# Interface mutations in a minibinder against a DksA/TraR zinc finger protein

The target was a zinc finger DksA/TraR C4-type domain-containing protein from the Patescibacteria group.

Target sequence: MENKEIDFEYFKDKLKKEEERLISELKTVGRINPDNPNDWEPTPGEKDDGTADPNDFADGIEEYEENTAILKQLEIELNEVKKALERIEKGTYGICEVSNEPIEKERLEAYPAASTCKKHAQ

Starting minibinder, 87 residues: SDPLSREAKRMIRRLRKKGPEMRRLAMHFHIFTKAKPGSEKADAVANILQRMVAEYLVADPPNRPLIKEFGALLERVERRRARLAAQ

A model of the two together, with the target as the first chain:
């Protein structure tokens, strides 16, 4: 009954737009693995085009680590969006996966990929 | 030194003391403040931060006042960095 009160088409459109935005952001810090097209890998740190000293090499390592952290966060979000789209396909969207009770509408408006209600959010 | 930069550093320290979600917010904010203003990386991290703020305001009631304070600071830092990027 609660699923019939949720406009799946509205949230499907929001989730598809978010998926596209997340992919665009992923491309700023990573790329699809050429050996595994379903996988993302971080872009190597930008090289200093002015000097070749060891401090510039260490700065490249730090930037790679930053890009890795950003990419991991974006991949988590993208996976949540994809799972939410799957729940729409199954007809289970908007139901907390822990309690099996409805997810709050204001939570879904702010975070359409939510799989848990506020009580069970991490 | 620069008052906004000092305020950002203080906020990062405060967030780091408030559990895993606030530490993650601090980490991304730190990356944002180091990224080149106007770069695609800076824009992506700013979007991550805005999504985190929106989520945490709903999901983390005990930290809501701190999250609101952070959001206001983030807007001020974003505006200054946008001005720098336009130069």
């Amino acid at each position: 009954m609660e699923n019939k009160e949720i406009d799946f088409e509205y949230f499907k459109d929001k989730l598809k737009k978010e998926e596209e935005r997340l992919i665009s952001e992923l491309k700023t810090v990573g790329r699809i693995n050429p050996d595994n097209p379903n996988d993302w890998e971080p872009t190597p740190g930008e090289k200093d085009d002015g000097t070749a000293d060891p401090n510039d090499f260490a700065d490249g390592i730090e930037e790679y680590e930053e890009n890795t952290a950003i990419l991991k966060q974006l991949e988590i979000e993208l996976n949540e969006v994809k799972k939410a789209l799957e729940r729409i396909e199954k007809g289970t969207y908007g139901i907390c996966e822990v309690s099996n009770e409805p997810i709050e509408k204001e939570r879904l408006e702010a975070y359409p990929a939510a799989s848990t209600c506020k009580k069970h959010a991490q | 030194s620069d008052p906004l930069s000092r305020e950002a550093k203080r906020m990062i320290r405060r967030l780091r003391k408030k559990g895993p979600e606030m530490r993650r917010l601090a980490m991304h904010f730190h990356i944002f403040t180091k990224a080149k203003p106007g770069s695609e990386k800076a824009d992506a991290v700013a979007n991550i931060l805005q999504r985190m703020v929106a989520e945490y305001l709903v999901a983390d009631p005990p930290n809501r006042p701190l999250i609101k304070e952070f959001g206001a600071l983030l807007e001020r830092v974003e505006r200054r960095r946008a001005r720098l990027a336009a130069q």

The site was largely helical and rich in glutamate, and the binder met it with helices 2 and 3. Binder Ile31, Val45 and Ile48 covered a nonpolar patch formed by target Ile70 and Leu74. To one side, binder Lys34 paired with target Glu62 and Glu66, and binder Lys41 with Glu66. To the other, binder Arg51 paired with target Glu18, Glu25 and Glu77. The end of helix 3 reached target Arg107, Tyr111 and Lys118.

All structures were computed, and effects on binding were estimated from the modelled interfaces rather than measured. Each trial was made from, and compared with, the best design so far, called the incumbent.

## 1. I48M

The mutation I48M, in helix 3, was predicted to be advantageous. Like isoleucine, methionine lay against target Gln73 and Leu74. Nearby, binder His28 gained contact with target Ile70, while packing was lost between binder Asn47 and target Glu25 and between binder Met52 and target Gln73. The flexible, unbranched side chain may have fitted the patch more comfortably while keeping it covered. This variant became the incumbent.

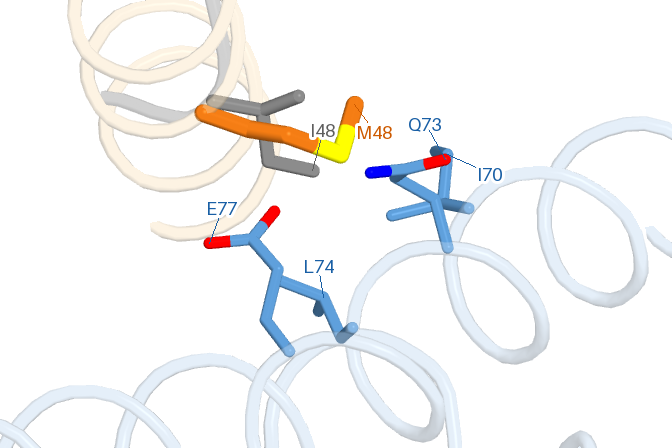
I48M beside target Ile70, Gln73 and Leu74, with the old side chain in gray, the new one in orange and target residues in blue. Here and below, any dashes link polar atoms that lie close in one sampled model; the text follows the consensus of the predictions, so the two can differ.

## 2. M48R

At the same position, M48R was predicted to be severely damaging. Met48 had rested on target Gln73 and Leu74, whereas the arginine variant could not be placed reliably on the target. Arginine is also long and flexible, so the likely problem was the cost of burying its charge against a nonpolar surface. Met48 was retained.

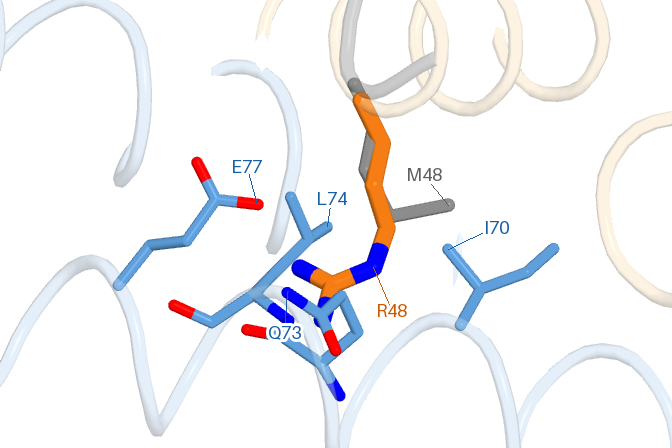
M48R laid onto the incumbent's pose, with target Ile70, Gln73, Leu74 and Glu77.

## 3. K41H + A44K

Heavy damage was predicted for K41H + A44K, both in helix 3. Binder Lys41 had formed a salt bridge with target Glu66 and a hydrogen bond with Asn67 while lying against Val29 and Ile70. Binder Ala44 had sat against target Glu25. The variant had no dependable binding mode and was dropped. Histidine, shorter and mostly neutral, may have failed to reach lysine's partners, or the larger residue at 44 may have crowded the interface.

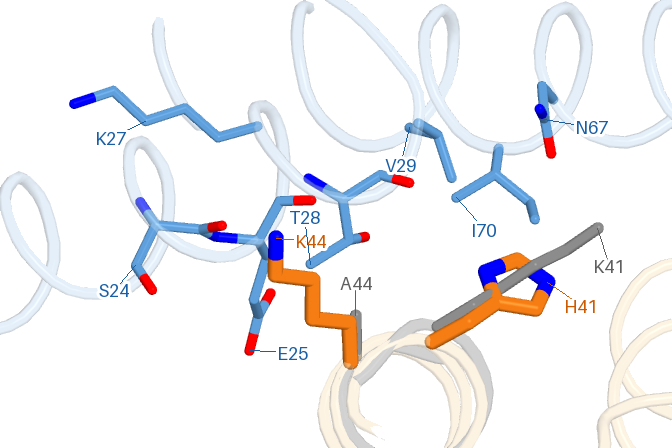
K41H + A44K superimposed on the incumbent's pose, near target Glu25, Val29, Asn67 and Ile70.

## 4. R24Y + K41N

R24Y + K41N was predicted to be strongly damaging. The binder adopted a different pose. In helix 2, Arg24 had only grazed target Gln73, while Tyr24 hydrogen-bonded to target Glu18 and lay against Glu77 and Tyr111. Binder Asn41 held no consistent contact, giving up lysine's links to target Val29, Glu66, Asn67 and Ile70. The new tyrosine contacts apparently did not compensate, although either mutation could have driven the rearrangement. Neither was kept.

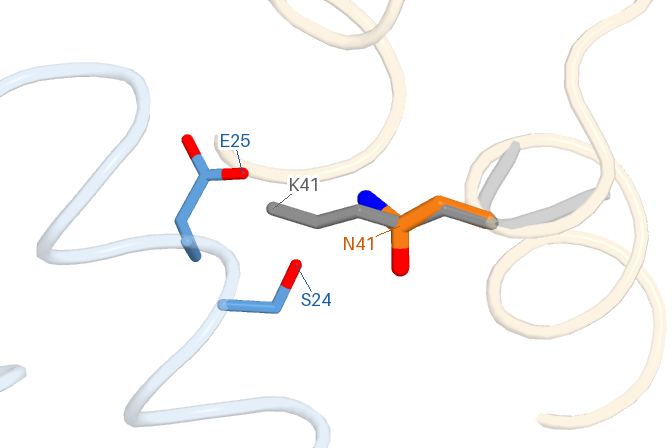
K41N near target Ser24 and Glu25, with the incumbent laid onto the new pose.

## 5. K34I + V58E

Combining K34I in helix 2 with V58E in helix 3 was predicted to be highly damaging. No reliable complex emerged, and the incumbent stood. Isoleucine could not reproduce the salt bridges from binder Lys34 to target Glu62 and Glu66. Binder Val58 had packed against target Arg107, and glutamate, though complementary in charge, offers less nonpolar surface. The share of each mutation was unresolved.

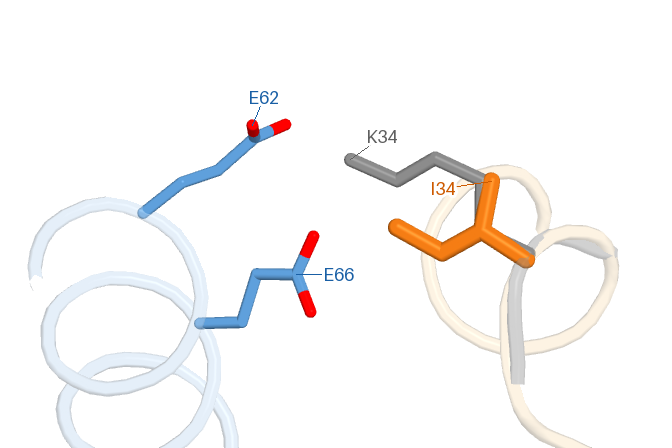
K34I overlaid on the incumbent's pose, facing target Glu62 and Glu66.

## 6. A44R + R51H

The helix 3 pair A44R + R51H was predicted to be severely damaging and was discarded. Binder Ala44 had touched target Glu25, and binder Arg51 had bridged target Glu18, Glu25 and Glu77. The variant's placement was too uncertain to assign new contacts. An arginine at 44 evidently did not substitute for the one removed at 51, and its bulk may have done harm of its own.

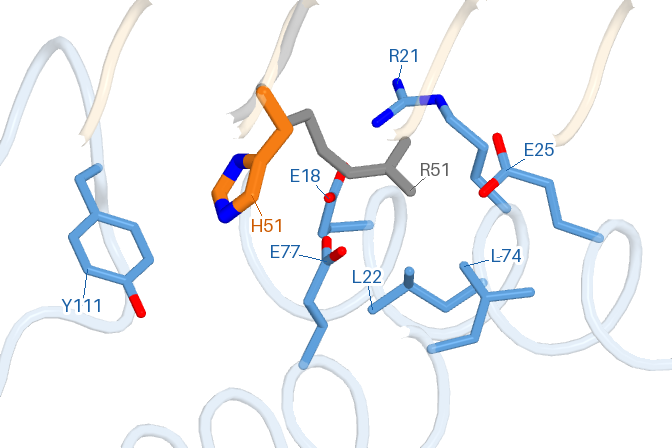
R51H laid onto the incumbent's pose, among target Glu18, Glu25, Leu74 and Glu77.

## 7. E21R

A charge reversal in helix 2, E21R, was predicted to be advantageous. Both the old and new side chains only brushed Gln122, the target's last residue. Elsewhere, binder Met48 gained target Ile70 and binder Ala59 gained target Ala121, while binder His28 and Val58 lost their respective contacts with target Gln73 and Arg107. Direct contacts did not explain the gain, though a positive charge may better suit the nearby end of the target chain. E21R was carried forward with I48M.

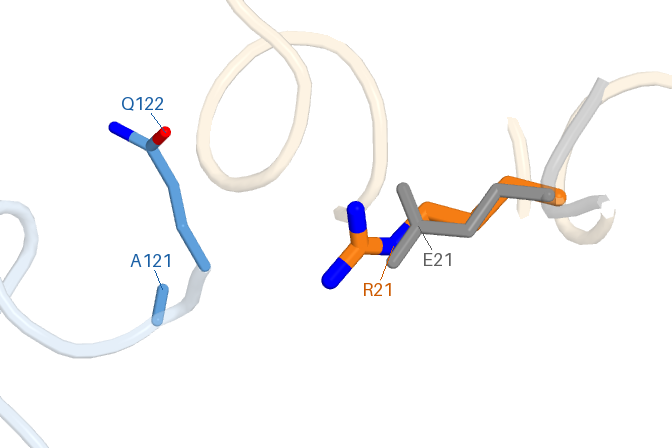
E21R beside target Ala121 and Gln122.

## 8. R21Q + I31M

For R21Q + I31M, both in helix 2, the predicted effect was strongly damaging. Binder Gln21 made a hydrogen bond to the backbone of target Gln122, which arginine had scarcely reached. Binder Met31 lay on target Glu66 and Ile70, as isoleucine had. These contacts left the large decline unexplained. Loss of the charge at 21 or of the branched shape at 31 were both possible causes, and the incumbent was unchanged.

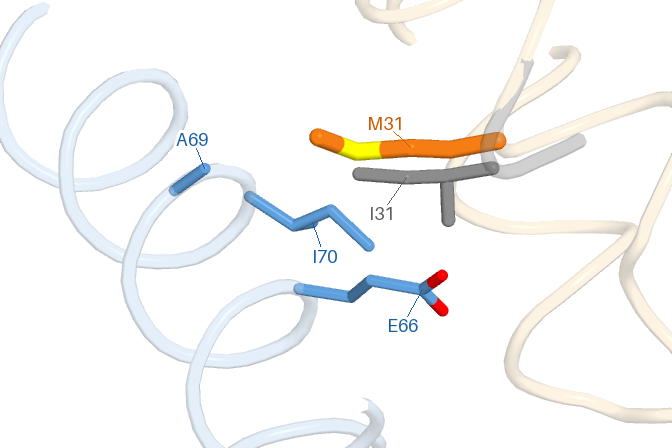
I31M against target Glu66, Ala69 and Ile70.

## 9. R51Y

R51Y was predicted to be severely damaging. Binder Arg51 had formed salt bridges with target Glu18, Glu25 and Glu77, and with tyrosine there the binder found no trustworthy pose. A neutral ring cannot balance clustered carboxylates. This single mutation therefore suggested a need for positive charge at 51, consistent with the histidine variant in trial 6. Arg51 stayed.

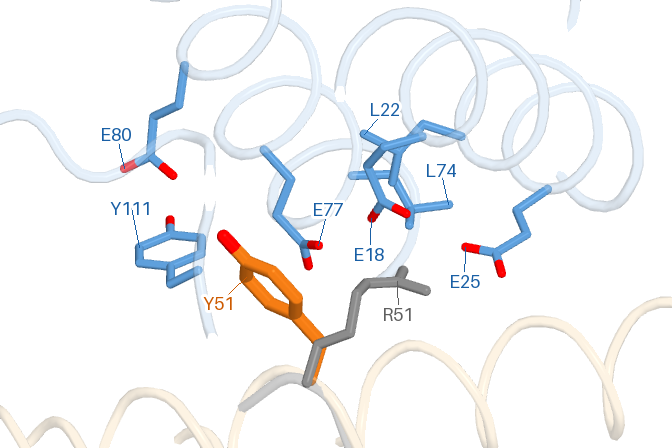
R51Y superimposed on the incumbent's pose, with target Glu18, Glu25, Glu77 and Tyr111.

## 10. M27K

In helix 2, M27K was predicted to be tolerated, with essentially no change. Lysine rested on target Ala69 just as methionine had, presumably through the hydrocarbon part of its side chain. Binder Arg21 also gained a hydrogen bond to the backbone of target Gln122. Lacking a clear benefit, the mutation was not adopted.

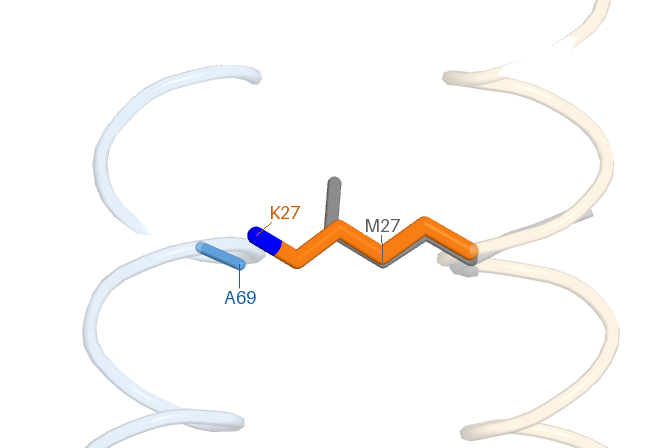
M27K next to target Ala69.

## 11. K41H + A59E

Predictions marked K41H + A59E, at opposite ends of helix 3, as highly damaging. Binder Lys41 had engaged target Val29, Glu66 and Asn67, and binder Ala59 had touched target Ala121. The variant lacked a credible pose and was set aside. This was another steep decline after replacement of Lys41, which pointed to the value of its salt bridge and hydrogen bond. Each replacement came with a second mutation, however, and here a charge at 59 could also have been responsible.

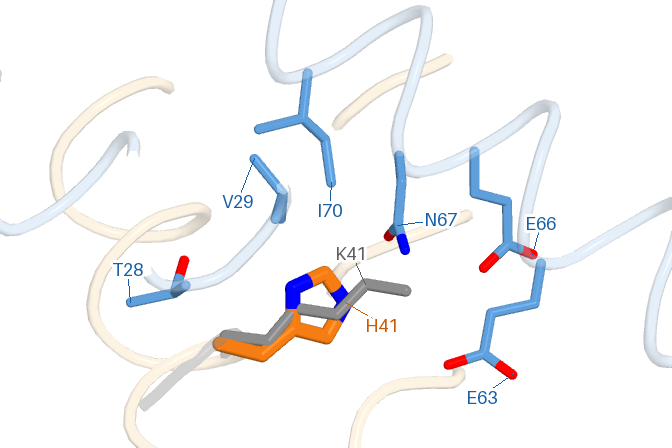
K41H overlaid on the incumbent's pose, near target Val29, Glu66, Asn67 and Ile70.

## 12. E40H

E40H, early in helix 3, was predicted to be tolerated and ranked about level with the incumbent. Histidine preserved glutamate's packing against target Thr28, suggesting that this contact did not depend on a negative charge. Binder Arg21 gained hydrogen bonds to the backbone of target Ala121 and Gln122, while binder Lys41 lost target Val29 and binder Ala59 lost target Ala121. Glu40 was retained.

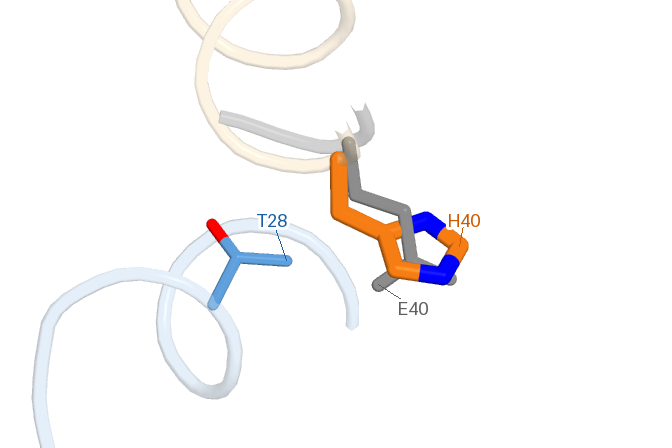
E40H next to target Thr28.

## 13. M27Q

The prediction for M27Q was neutral. Glutamine made only marginal contact with target Ala69, where methionine had packed, and binder Arg21 again gained a hydrogen bond to the backbone of target Gln122. Since methionine, lysine and glutamine performed alike, packing at binder position 27 probably contributed little. Met27 remained.

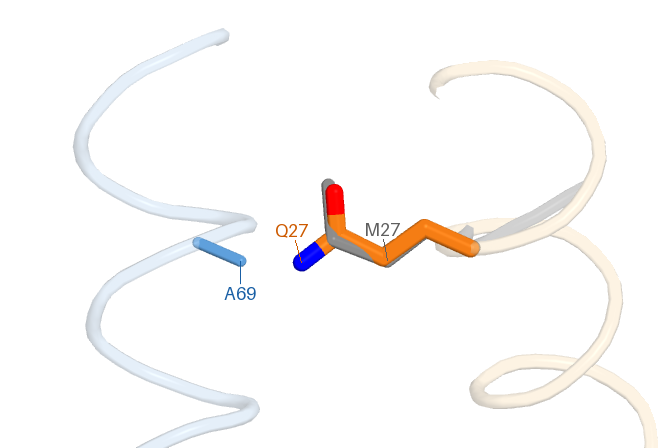
M27Q beside target Ala69.

## 14. H28V

H28V, in helix 2, was predicted to be damaging. Histidine and valine both touched target Ile70, so no lost partner accounted for the result. Valine is smaller, and its branching close to the backbone is unfavorable in helices. It may therefore have covered less of the target or weakened helix 2. His28 was kept.

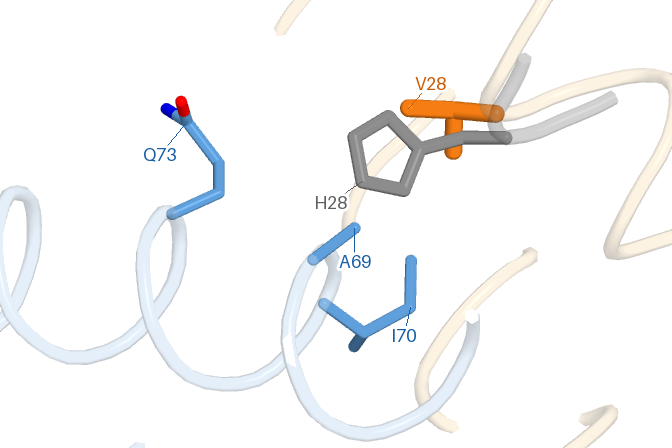
H28V with target Ala69, Ile70 and Gln73.

## 15. M48T + P61S

Severe damage was predicted for M48T + P61S. Binder Met48 had spanned target Ile70, Gln73 and Leu74, whereas Pro61, in binder helix 4, had no persistent target contact. The variant gave no convincing complex and was rejected. A short, polar threonine over the nonpolar patch was the more plausible cause, but a backbone effect from removing proline could not be excluded.

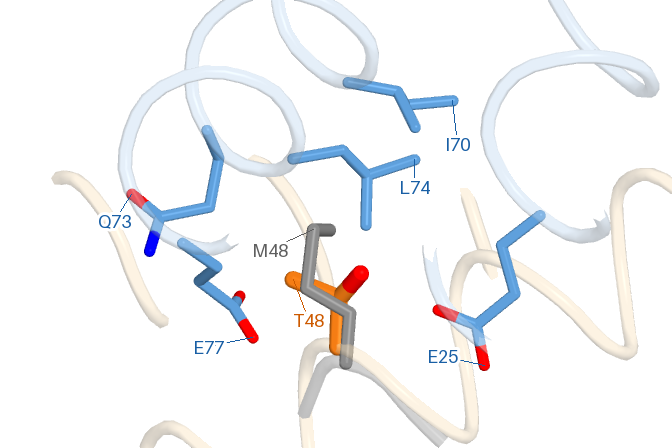
M48T laid onto the incumbent's pose, facing target Ile70, Gln73 and Leu74.

## 16. R24K + A59I

Together, R24K + A59I were predicted to be advantageous. Binder Lys24 hydrogen-bonded to target Gln73, which arginine had only skimmed. Binder Ile59 kept alanine's contact with target Ala121 and extended to Arg107 and Lys118, whose long hydrocarbon stems can support nonpolar packing. Binder Arg21 also settled against target Gln122 and hydrogen-bonded to the backbone of that residue and Ala121. Either mutation or both could have supplied the gain, and both entered the incumbent.

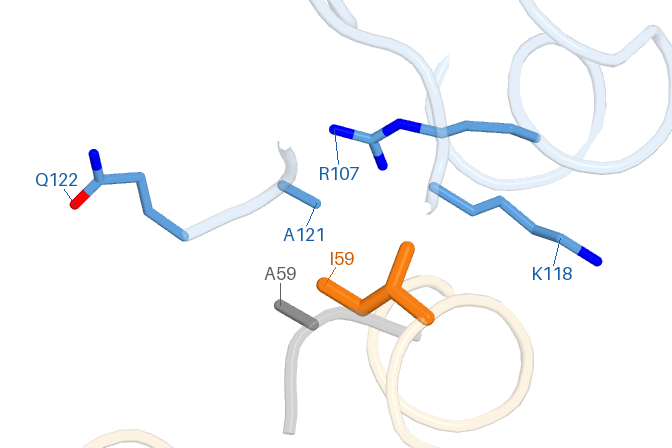
A59I among target Arg107, Lys118, Ala121 and Gln122.

## 17. V58Y

Near the end of helix 3, V58Y was predicted to be damaging. In the incumbent, Val58 nestled among target Glu106, Arg107, Ala110 and Lys118. Tyrosine retained only Glu106 and Ala110, while binder Ile59 lost its packing against target Arg107 and binder Arg21 its packing against target Gln122. The ring was probably too large for this recess and disturbed the surrounding fit. Val58 stayed.

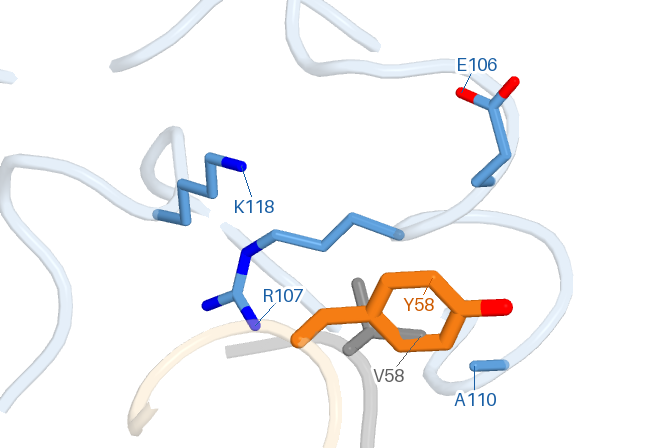
V58Y with target Glu106, Arg107, Ala110 and Lys118.

## 18. H28F + F32L

The helix 2 pair H28F + F32L was predicted to be tolerated, without a net gain. Binder His28 had lain against target Gln73, and phenylalanine additionally reached Ala69 and Ile70. Neither residue at binder position 32 contacted the target consistently, and binder Arg21 lost its packing against target Gln122. Alongside H28V, this suggested that a ring suited position 28, although offsetting effects of the two mutations remained possible. The incumbent was retained.

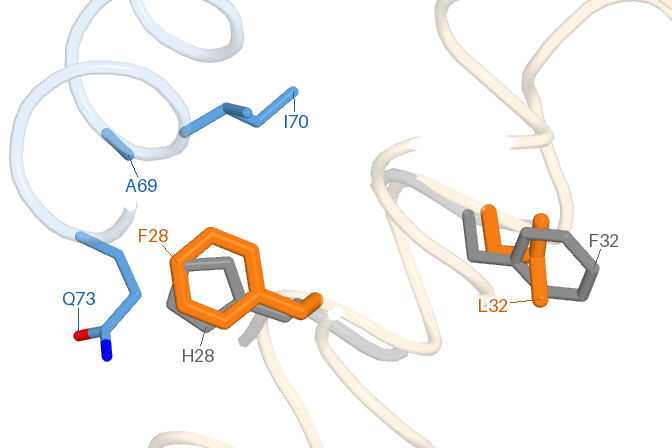
H28F + F32L with target Ala69, Ile70 and Gln73.

## The final design and the target's preferences

The best design overall came from trial 16 and carried E21R + R24K + I48M + A59I. Its interface was modelled with confidence, and its predicted binding ranked far above that of the starting design.

Final sequence: SDPLSREAKRMIRRLRKKGPRMRKLAMHFHIFTKAKPGSEKADAVANMLQRMVAEYLVIDPPNRPLIKEFGALLERVERRRARLAAQ

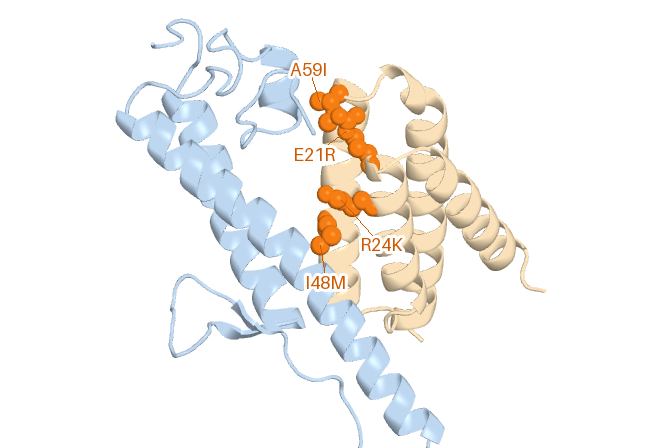
The whole final complex, with the target in pale blue, the binder in pale orange and side chains that differ from the start as orange spheres.

The predictions favored a nonpolar center flanked by long, positively charged side chains. Binder Ile31, Val45 and Met48 covered the patch around target Ile70 and Leu74, with methionine preferred to isoleucine at 48. Binder Arg51 served the cluster of target Glu18, Glu25 and Glu77. Binder Lys34 and Lys41 served the region of target Glu62, Glu66 and Asn67, although the evidence for these lysines came only from paired mutations.

Toward the target's C-terminus, the predictions favored arginine over glutamate at binder position 21 and a compact valine at 58. A larger aliphatic residue, Ile59, was favored jointly with Lys24, a hydrogen-bond donor to target Gln73. Binder position 28 appeared to suit a ring, while positions 27 and 40 accepted the polar replacements tried.

The predictions argued against a charge at binder position 48, a neutral residue at 51, a small branched residue at 28 and a bulky ring at 58. Less directly, they also discouraged a short polar residue at 48 and removal of the lysines facing the target's glutamates.